# Nanobody substitutions against a DUF2384 domain-containing protein

Target, a DUF2384 domain-containing protein from Alcaligenaceae: MTESQRVSSIKAGLQTIWADAIKNAFEVSSPNMLVLMNLSSSTLERRRKSAQPLDLVASERLDRIASVALMAEGVFEDQEAAARWMSSSNVALGGDAPVMLCETELGARQVRRVLNALEWGGVV

Starting nanobody, numbered sequentially along the chain: QVQLQESGGGLVQAGGSLRLSCAASGNLNDFGNVGWYRQAPGKEREFVAGIYGGLTIYADSVKGRFTISRDNAKNTVYLQMNSLKPEDTAVYYCAAPLDGSTDLYWGQGTQVTVSS

The predicted pose of the binder on its target:
């Protein structure tokens, strides 16, 4: 996807199924997923049932998680290893899981820096 | 407009394999956001597998057995289904949003039947 295409998808709003898919892929707890989505559980369920898209904030966060996860897959060359790394508490990130740091762009920047260090021969 | 056409369904014995294809007549290159769904008789449609920006995502029930892939040159997304179970019996649909749209465009579906 080009950056322009990603911007269009985010502005249109991602489908709720992608929130469910991300939660499952990175073993995000239900409370933490609601934090990422900035939604109540009742609001998320209502949007799922009516096929309503996620808002701009949630859509941008899901897109960011996907982008960082793809980078991790490139570094680890193993989808399962990348998913485990994304979901696991990480000392280099202050004990936070990489997937949760993607709530903000600054948090995602820290995750990308750690991935770069690993790719270029750095130590965790 | 994008038109989606599923193919590759059929009857297979449990433990067997099938490869489904989802061909598009429009711009599928935006579709790191393409999903496979399935619907068994009397049940609600459920997510099976998807591709978002190159990231592949699977329902728990199919992890390790199904593989989604994309051929951008052919505007085609594939679902490789291995170790099939009778529970996988359903009509399989591919779906994709158009650029800037929240609505999913659905294919016509392809029947997969897994006998024990």
């Amino acid at each position: 996807m080009t950056e322009s295409q990603r911007v269009s998808s985010i502005k249109a709003g991602l489908q709720t199924i992608w929130a469910d898919a991300i939660k499952n892929a990175f073993e995000v707890s239900s409370p933490n997923m609601l934090v990422l989505m900035n939604l109540s559980s009742s609001t998320l369920e209502r949007r799922r049932k009516s096929a309503q898209p996620l808002d701009l904030v949630a859509s941008e966060r899901l897109d960011r998680i996907a982008s960082v996860a793809l980078m991790a897959e490139g570094v680890f060359e193993d989808q399962e290893a990348a998913a485990r790394w994304m979901s696991s508490s990480n000392v280099a990130l202050g004990g936070d899981a990489p997937v949760m740091l993607c709530e903000t762009e600054l948090g995602a920047r820290q995750v990308r820096r750690v991935l770069n260090a690993l790719e270029w021969g750095g130590v965790v | 407009q994008v038109q989606l056409q599923e193919s590759g369904g059929g009857l297979v014995q449990a433990g067997g394999s099938l490869r489904l294809s989802c061909a598009a007549s429009g711009n599928l290159n935006d579709f790191g956001n393409v999903g496979w769904y399935r619907q068994a008789p009397g049940k609600e449609r459920e997510f099976v597998a998807g591709i978002y920006g190159g990231l592949t995502i699977y329902a728990d029930s199919v992890k390790g057995r199904f593989t989604i892939s994309r051929d951008n040159a052919k505007n085609t997304v594939y679902l490789q289904m291995n170790s099939l179970k009778p529970e996988d019996t359903a009509v399989y649909y591919c779906a994709a949003p158009l650029d800037g749209s929240t609505d999913l465009y659905w294919g016509q579906g392809t029947q997969v039947t897994v006998s024990s």

Every structure and binding outcome below comes from computation; none has been measured at the bench.

## Tyr52Lys

This substitution in CDR2 brings a large predicted loss, so the starting design remains the reference. There, Tyr52 lies against the target's Leu14, Trp18, Asp63 and Ala66 and hydrogen-bonds to Asp63. The variant's modelled pose is too uncertain to read contacts from. Lysine's charge could suit Asp63, but it lacks the aromatic surface that tyrosine offers the nonpolar neighbors, which may be why it falls short.

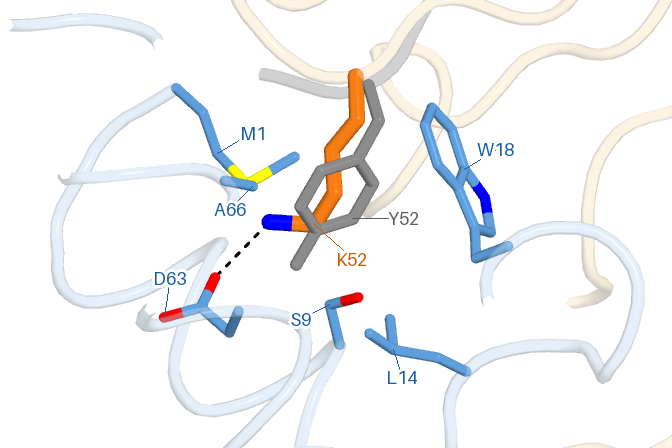
Tyr52Lys in close-up, with the old side chain gray, the new one orange and target residues, including Leu14, Trp18, Asp63 and Ala66, blue. The close-ups each come from a single predicted structure, whose polar contacts are dashed; some don't hold up in repeat predictions, and the text doesn't count them.

## Tyr52Val

Valine at the same CDR2 position gives a predicted loss, plain but smaller than lysine's. The reference is unchanged. Again the new pose is not dependable enough to show what replaces tyrosine's contacts. Valine is nonpolar, but it is small and cannot form a side-chain hydrogen bond to the target's Asp63; both shortcomings probably count.

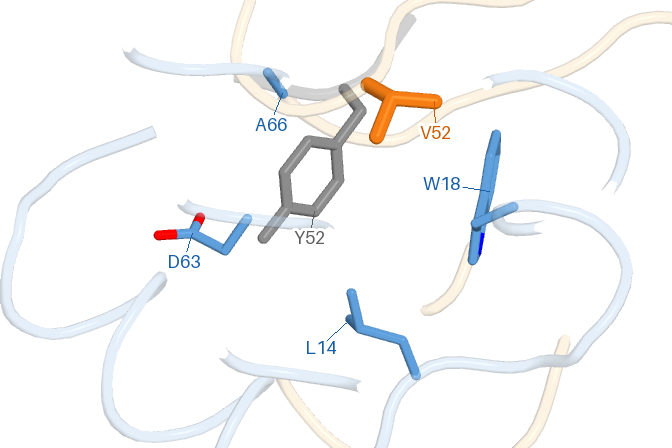
Tyr52Val beside the target's Leu14, Trp18, Asp63 and Ala66.

## Gly50Arg + Tyr52Val

The pair is predicted to bind far more weakly than the reference, which stays in place. Gly50, also in CDR2, only grazes the target's Trp18, while Tyr52 makes the broad contact already described. Valine alone cost less, so adding Arg50 appears to deepen the loss. A long, charged side chain beside an aromatic residue is a plausible cause, though the uncertain pose cannot confirm it.

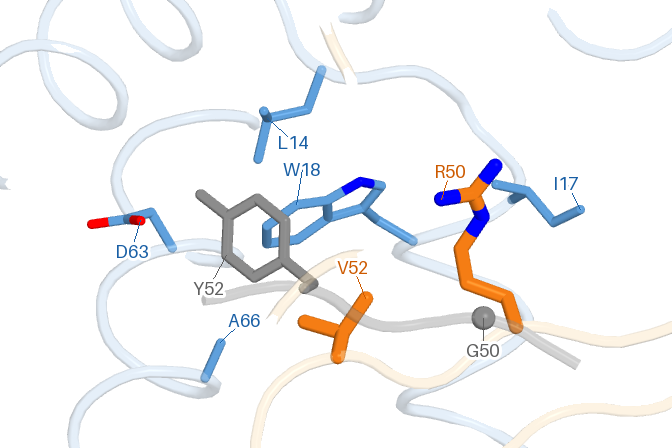
Gly50Arg and Tyr52Val, drawn with the target's Leu14, Ile17, Trp18, Asp63 and Ala66.

## Gly54Phe

Phenylalanine at this CDR2 position weakens the modelled interaction, and the reference holds. Gly54 has only a marginal contact with the target's Leu70. A large ring might have been expected to gain nonpolar contact there, but no reliable pose shows it doing so. Its bulk may be hard to fit where glycine had no side chain at all.

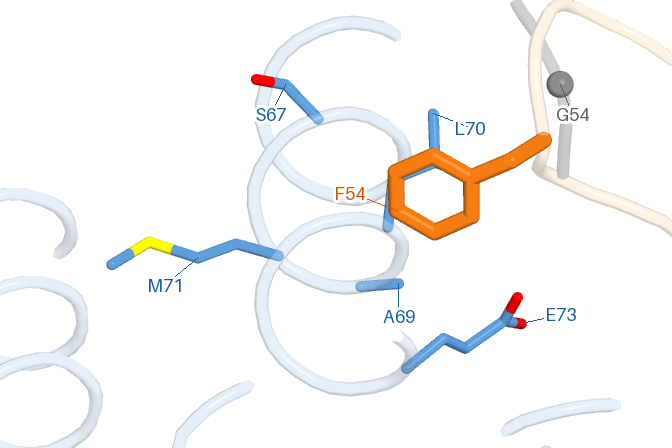
Gly54Phe laid onto the earlier design's pose, near the target's Ser67, Ala69, Leu70, Met71 and Glu73.

## Tyr52Phe

Removing just the hydroxyl of Tyr52 produces a predicted loss; the reference keeps its tyrosine. Phenylalanine retains the aromatic ring but cannot make the side-chain hydrogen bond to the target's Asp63. That missing bond is the likeliest reason, although the variant's contacts cannot be read with confidence. In this setting, a ring alone does not seem to be enough.

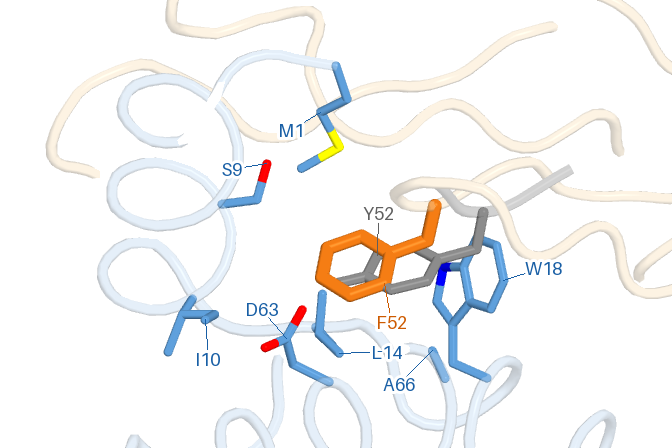
Tyr52Phe with nearby target residues, among them Leu14, Trp18, Asp63 and Ala66.

## Leu55Asp

The modelled interaction becomes much weaker with aspartate here, and the reference is retained. In CDR2, Leu55 rests against the target's Ala66, Ala69 and Leu70, an entirely nonpolar set of neighbors. Aspartate puts a negative charge in their midst, a probable reason for the loss. The variant's own pose is not settled enough to say where the new side chain goes.

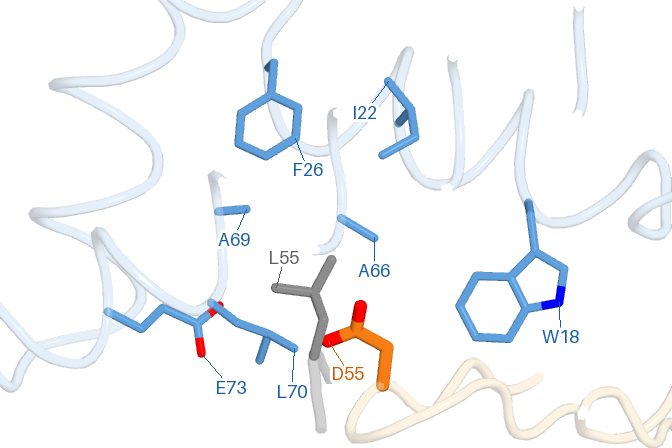
Leu55Asp and surrounding target residues, including Phe26, Ala66, Ala69, Leu70 and Glu73.

## Asp103Gly

Glycine at this CDR3 position leaves predicted binding about level, and the reference is not replaced. Asp103 merely brushes the target's Gln15; Gly103 has no lasting contact. The pose also shifts: the binder's Asn33 loses its hydrogen bond and packing to the target's Trp18, and Phe47 leaves Ala21. With so much contact given up, a predicted loss would be less surprising than this level result, which the contacts do not explain.

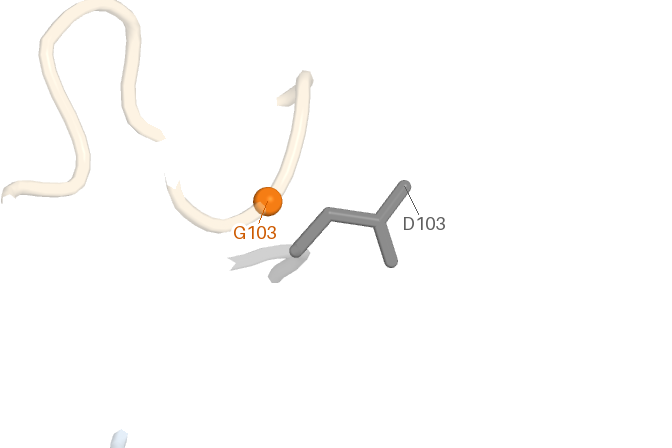
Asp103Gly in close-up, with no target residue near enough to be drawn.

## Gly32Asp + Gly54Trp

Together these substitutions give a predicted loss, leaving the reference as it was. Gly32 in CDR1 touches the target's Met1 only lightly, and Gly54 in CDR2 does the same at Leu70. The pair adds a charge at one site and a large aromatic group at the other. With no trustworthy pose, the loss cannot be divided between them.

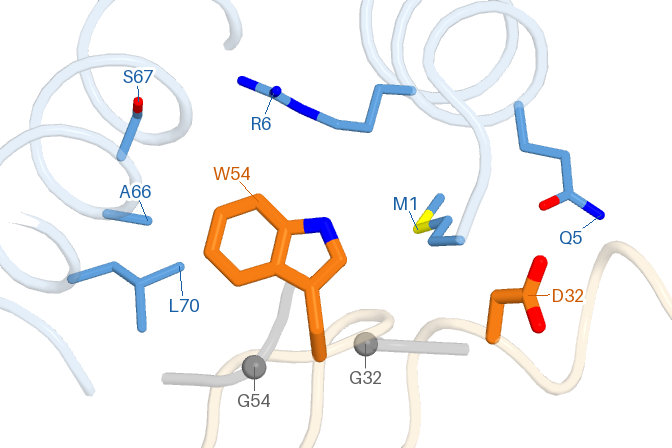
Gly32Asp and Gly54Trp near the target's Met1, Gln5, Arg6, Ala66, Ser67 and Leu70.

## Thr102Ser

This small substitution in CDR3 yields a predicted gain, and Ser102 is carried into the new reference. Thr102 had lain against the target's Ala12 and Pro53, with its backbone hydrogen-bonded to Gln15. Ser102 only skims Ala12, and the binder's Asn33 no longer packs against Trp18. The visible contacts shrink while the prediction improves, so they offer no explanation.

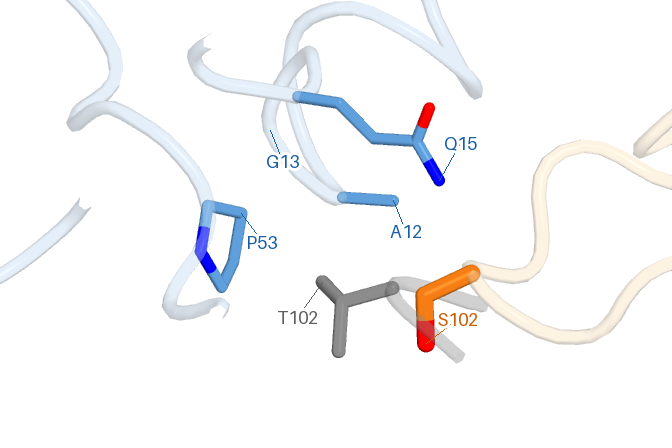
Thr102Ser beside the target's Ala12, Gly13, Gln15 and Pro53.

## Gly32Tyr

Tested with Ser102 in place, tyrosine at this CDR1 position brings a predicted loss; the reference keeps Gly32. The new ring settles against the target's Met1 and Ser9, where glycine had only grazed Met1. The binder's Asp30 also gains a hydrogen bond to Gln5. More contact does not mean stronger predicted binding here, and the listed changes do not reveal the cost.

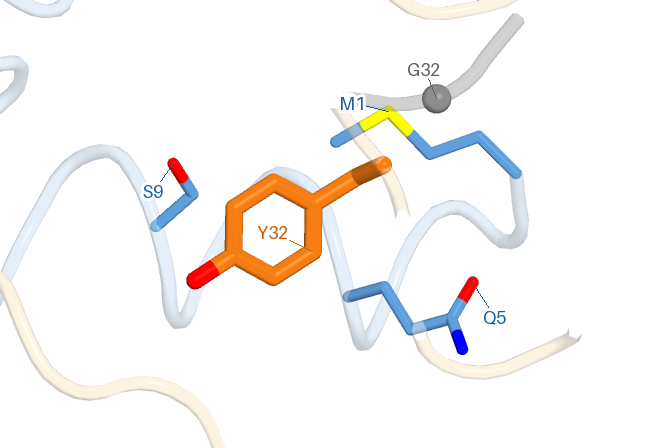
Gly32Tyr with the target's Met1, Gln5 and Ser9.

## Phe31Trp + Gly54Leu

The combination is predicted to bind far more weakly, and neither substitution is carried forward. Phe31 in CDR1 has no steady contact with the target, while Gly54 in CDR2 touches Leu70 only slightly. Both replacements are larger and nonpolar. The uncertain pose leaves open which one is responsible, or whether the trouble lies in having both.

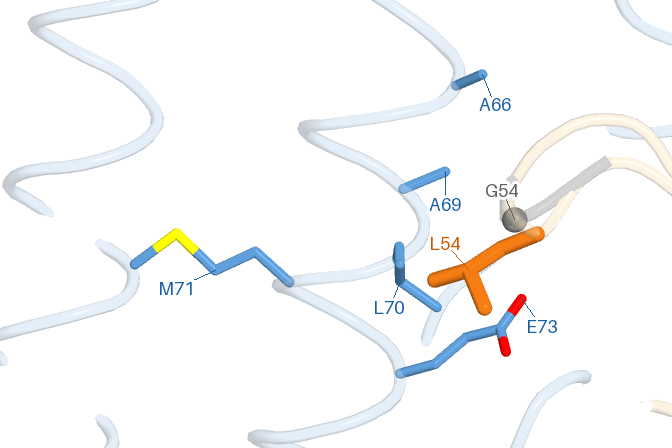
Gly54Leu laid onto the earlier design's pose, near the target's Ala66, Ala69, Leu70, Met71 and Glu73.

## Asp30Ser

Serine at this CDR1 position gives a large predicted gain, so the reference now carries Ser30 and Ser102. Asp30 had brushed the target's Met1; Ser30 lightly meets Ser8. Elsewhere in the binder, the backbone of Leu28 hydrogen-bonds to Gln5, Tyr52 reaches Ser9, and Asp99 hydrogen-bonds to Ser8. Removing a negative charge that had no clear partner in the reference may help this edge settle.

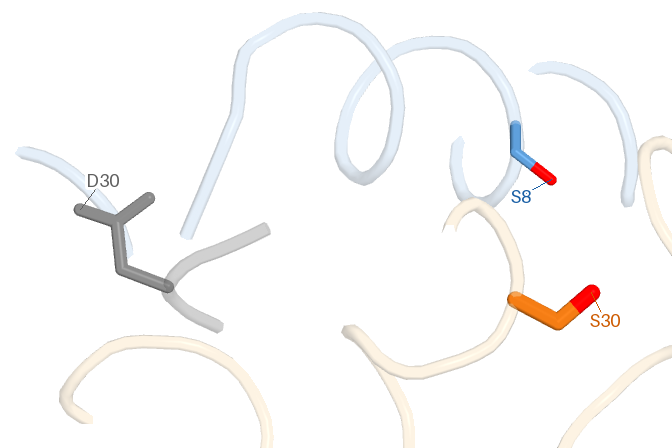
Asp30Ser, with the old binder laid onto the new pose, beside the target's Ser8.

## Gly32Tyr, on the Ser30 reference

Repeated in the new setting, this substitution causes a large predicted loss, and Gly32 stays. Tyr32 does make contacts: it lies against the target's Met1, Arg6 and Leu70 and hydrogen-bonds to Asp63. But the pose shifts, and three binder hydrogen bonds disappear: Leu28 to Gln5, Asn33 to Gln15 and Asp99 to Ser8. Tyr52 also uses Asp63 in the reference, so two tyrosines may compete for the same place.

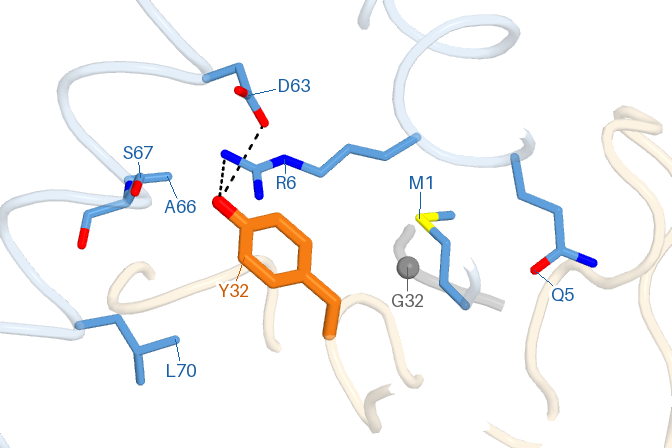
Gly32Tyr with the target's Met1, Gln5, Arg6, Asp63, Ala66, Ser67 and Leu70.

## Gly32Tyr + Tyr52Leu

This pair brings a predicted gain, and both substitutions join the reference. Tyr32 now lies against the target's Met1, Arg6, Ser9 and Leu14 and hydrogen-bonds to Asp63. Leu52 gives up Tyr52's bond to Asp63 but still covers Leu14, Trp18 and Ala66. The binder's Phe47 and Leu55 gain nonpolar contacts, while Leu28, Asn33 and Gly54 lose hydrogen bonds. Tyr32 alone did badly, so the benefit seems to depend on the change at 52; Leu52 alone is untested.

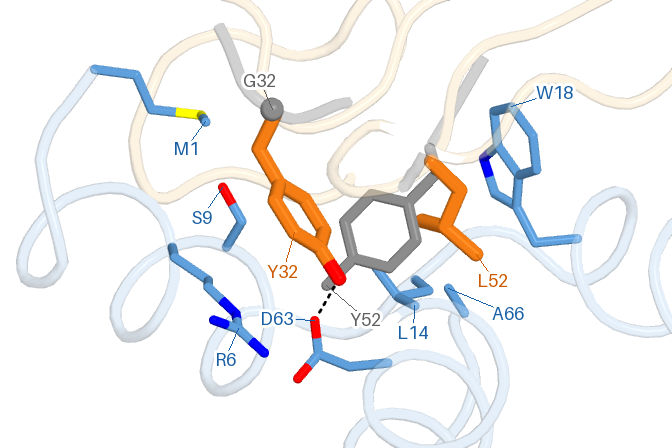
Gly32Tyr and Tyr52Leu around the target's Met1, Arg6, Ser9, Leu14, Trp18, Asp63 and Ala66.

## Ser101Met

Methionine at this CDR3 position makes essentially no difference to predicted binding, and the reference keeps Ser101. Either side chain makes only slight contact with the target's Ala12. Methionine is longer and less polar, but it finds no substantial new surface, which fits the flat result.

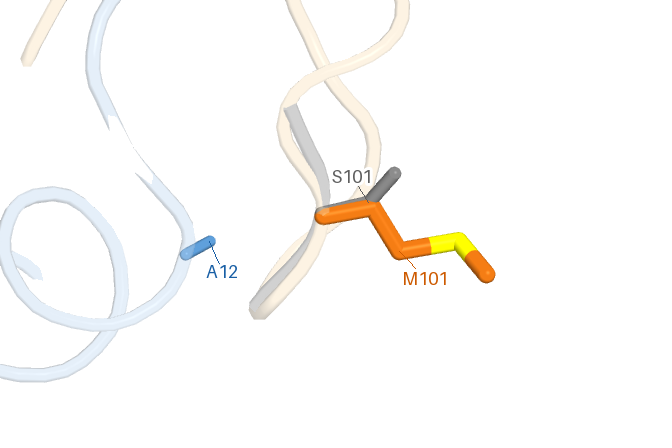
Ser101Met beside the target's Ala12.

## Leu52Arg

The modelled interaction weakens greatly, so Leu52 remains. Arg52 gains a salt bridge to the target's Asp63 and a hydrogen bond to Ser9, and still lies along Leu14 and Trp18. However, it loses Ala66, and the pose shifts so that the binder's Tyr32 leaves Arg6 and Ser9 and gives up its own bond to Asp63. The new charge pairing apparently does not repay what is disturbed.

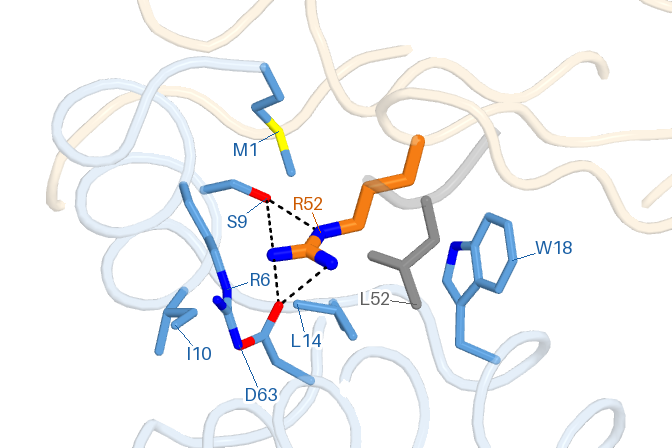
Leu52Arg, with the old binder laid onto the new pose, near target residues including Arg6, Ser9, Leu14, Trp18 and Asp63.

## Ser102Ile

Isoleucine here results in a predicted loss, and the reference retains Ser102. In CDR3, Ser102 hydrogen-bonds through its backbone to the target's Gln15 and rests against Pro53. Ile102 lies against Ala12 instead, without either earlier contact. The bulkier side chain may be displacing the loop from that arrangement.

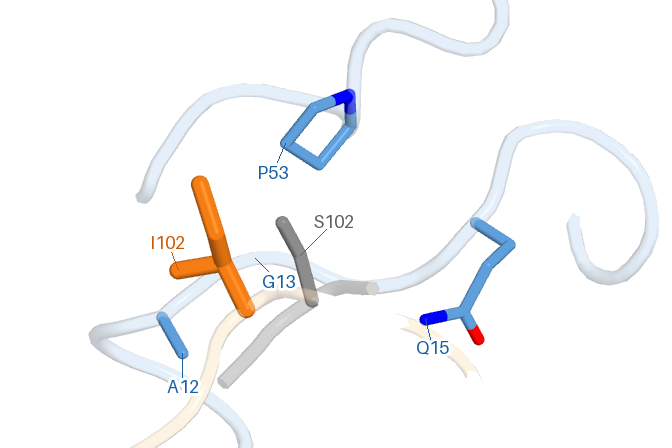
Ser102Ile with the target's Ala12, Gly13, Gln15 and Pro53.

## Ser102Asp + Leu104Gly

These two CDR3 substitutions cause a large predicted loss, and neither is kept. Ser102 loses its contacts with the target's Gln15 and Pro53, and Leu104 its packing against Gln15; neither replacement holds a steady contact. Farther off, the binder's Ile57 leaves Ile22 and Asp60 loses its bond to Asn24. An added charge and a missing side chain could each contribute, but the pair cannot separate them.

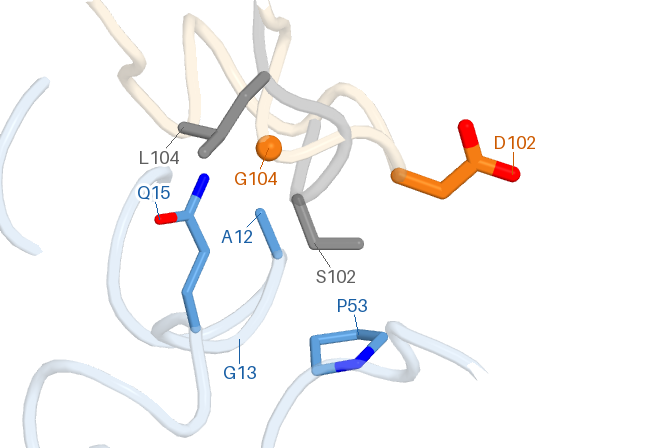
Ser102Asp and Leu104Gly near the target's Ala12, Gly13, Gln15 and Pro53.

## Tyr32Ala + Gly100Ser

Predicted binding falls sharply with this pair, leaving the reference intact. In CDR1, Ala32 keeps only Met1 of Tyr32's target contacts, losing Arg6, Ser9, Leu14 and the hydrogen bond to Asp63. Gly100 in CDR3 had touched Ser8 and Ala12 lightly; Ser100 has no steady contact. Loss of the tyrosine is a likely contributor, but Ser100 was not tested separately.

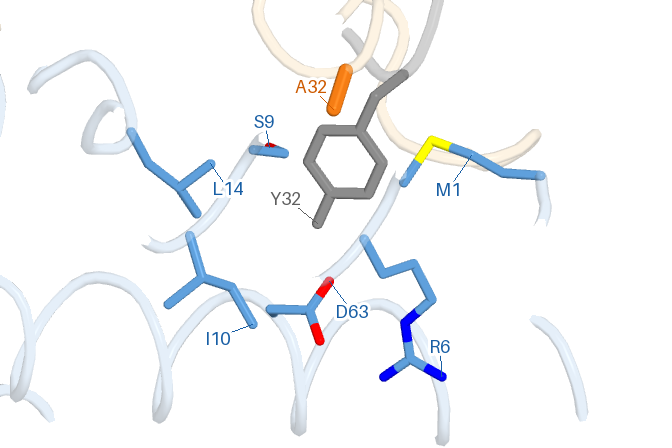
Tyr32Ala with the target's Met1, Arg6, Ser9, Ile10, Leu14 and Asp63.

## The final design

The best design is the reference set by Gly32Tyr + Tyr52Leu. It carries Ser30, Tyr32, Leu52 and Ser102, and its predicted binding is far stronger than the starting nanobody's.

Final nanobody: QVQLQESGGGLVQAGGSLRLSCAASGNLNSFYNVGWYRQAPGKEREFVAGILGGLTIYADSVKGRFTISRDNAKNTVYLQMNSLKPEDTAVYYCAAPLDGSSDLYWGQGTQVTVSS

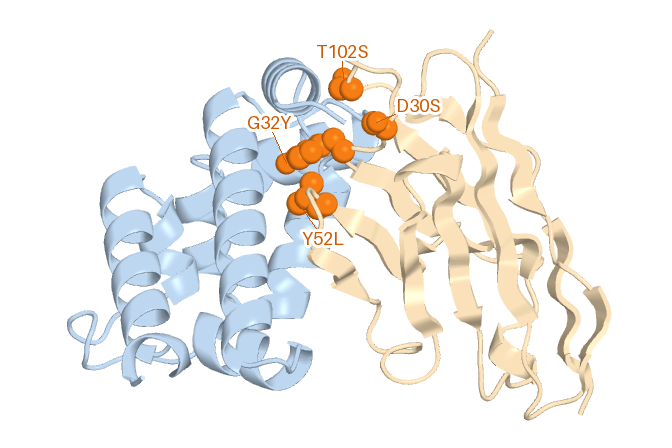
The whole final complex, with the target pale blue, the binder pale orange and the side chains that differ from the start shown as orange spheres.

## What this target wants from a binder

The predictions favor a nonpolar core with a well-placed polar contact at its edge. Binder position 52 faces the target's Leu14, Trp18 and Ala66. Tyrosine serves there when position 32 is glycine, and leucine when position 32 is tyrosine. Lysine and arginine are both strongly disfavored at 52, despite Asp63 nearby. Position 55 favors leucine against Ala66 and Ala69; aspartate is strongly disfavored.

Position 32 depends on its partner: in the predictions, tyrosine loses beside Tyr52 but succeeds with Leu52, where it can take over the bond to Asp63. At position 30, uncharged serine is preferred to aspartate. At position 102, small serine does better than threonine or isoleucine, and its backbone can bond to Gln15. Aspartate there remains in doubt because it was tested only with Leu104Gly.

Bulk at position 54 is best avoided: phenylalanine loses alone, and tryptophan and leucine lose in pairs. Arginine at 50 also looks unfavorable. Positions 101 and 103 tolerate the single changes tried, so they offer little leverage. The broader lesson is to judge a new contact by what the rest of the interface gives up for it.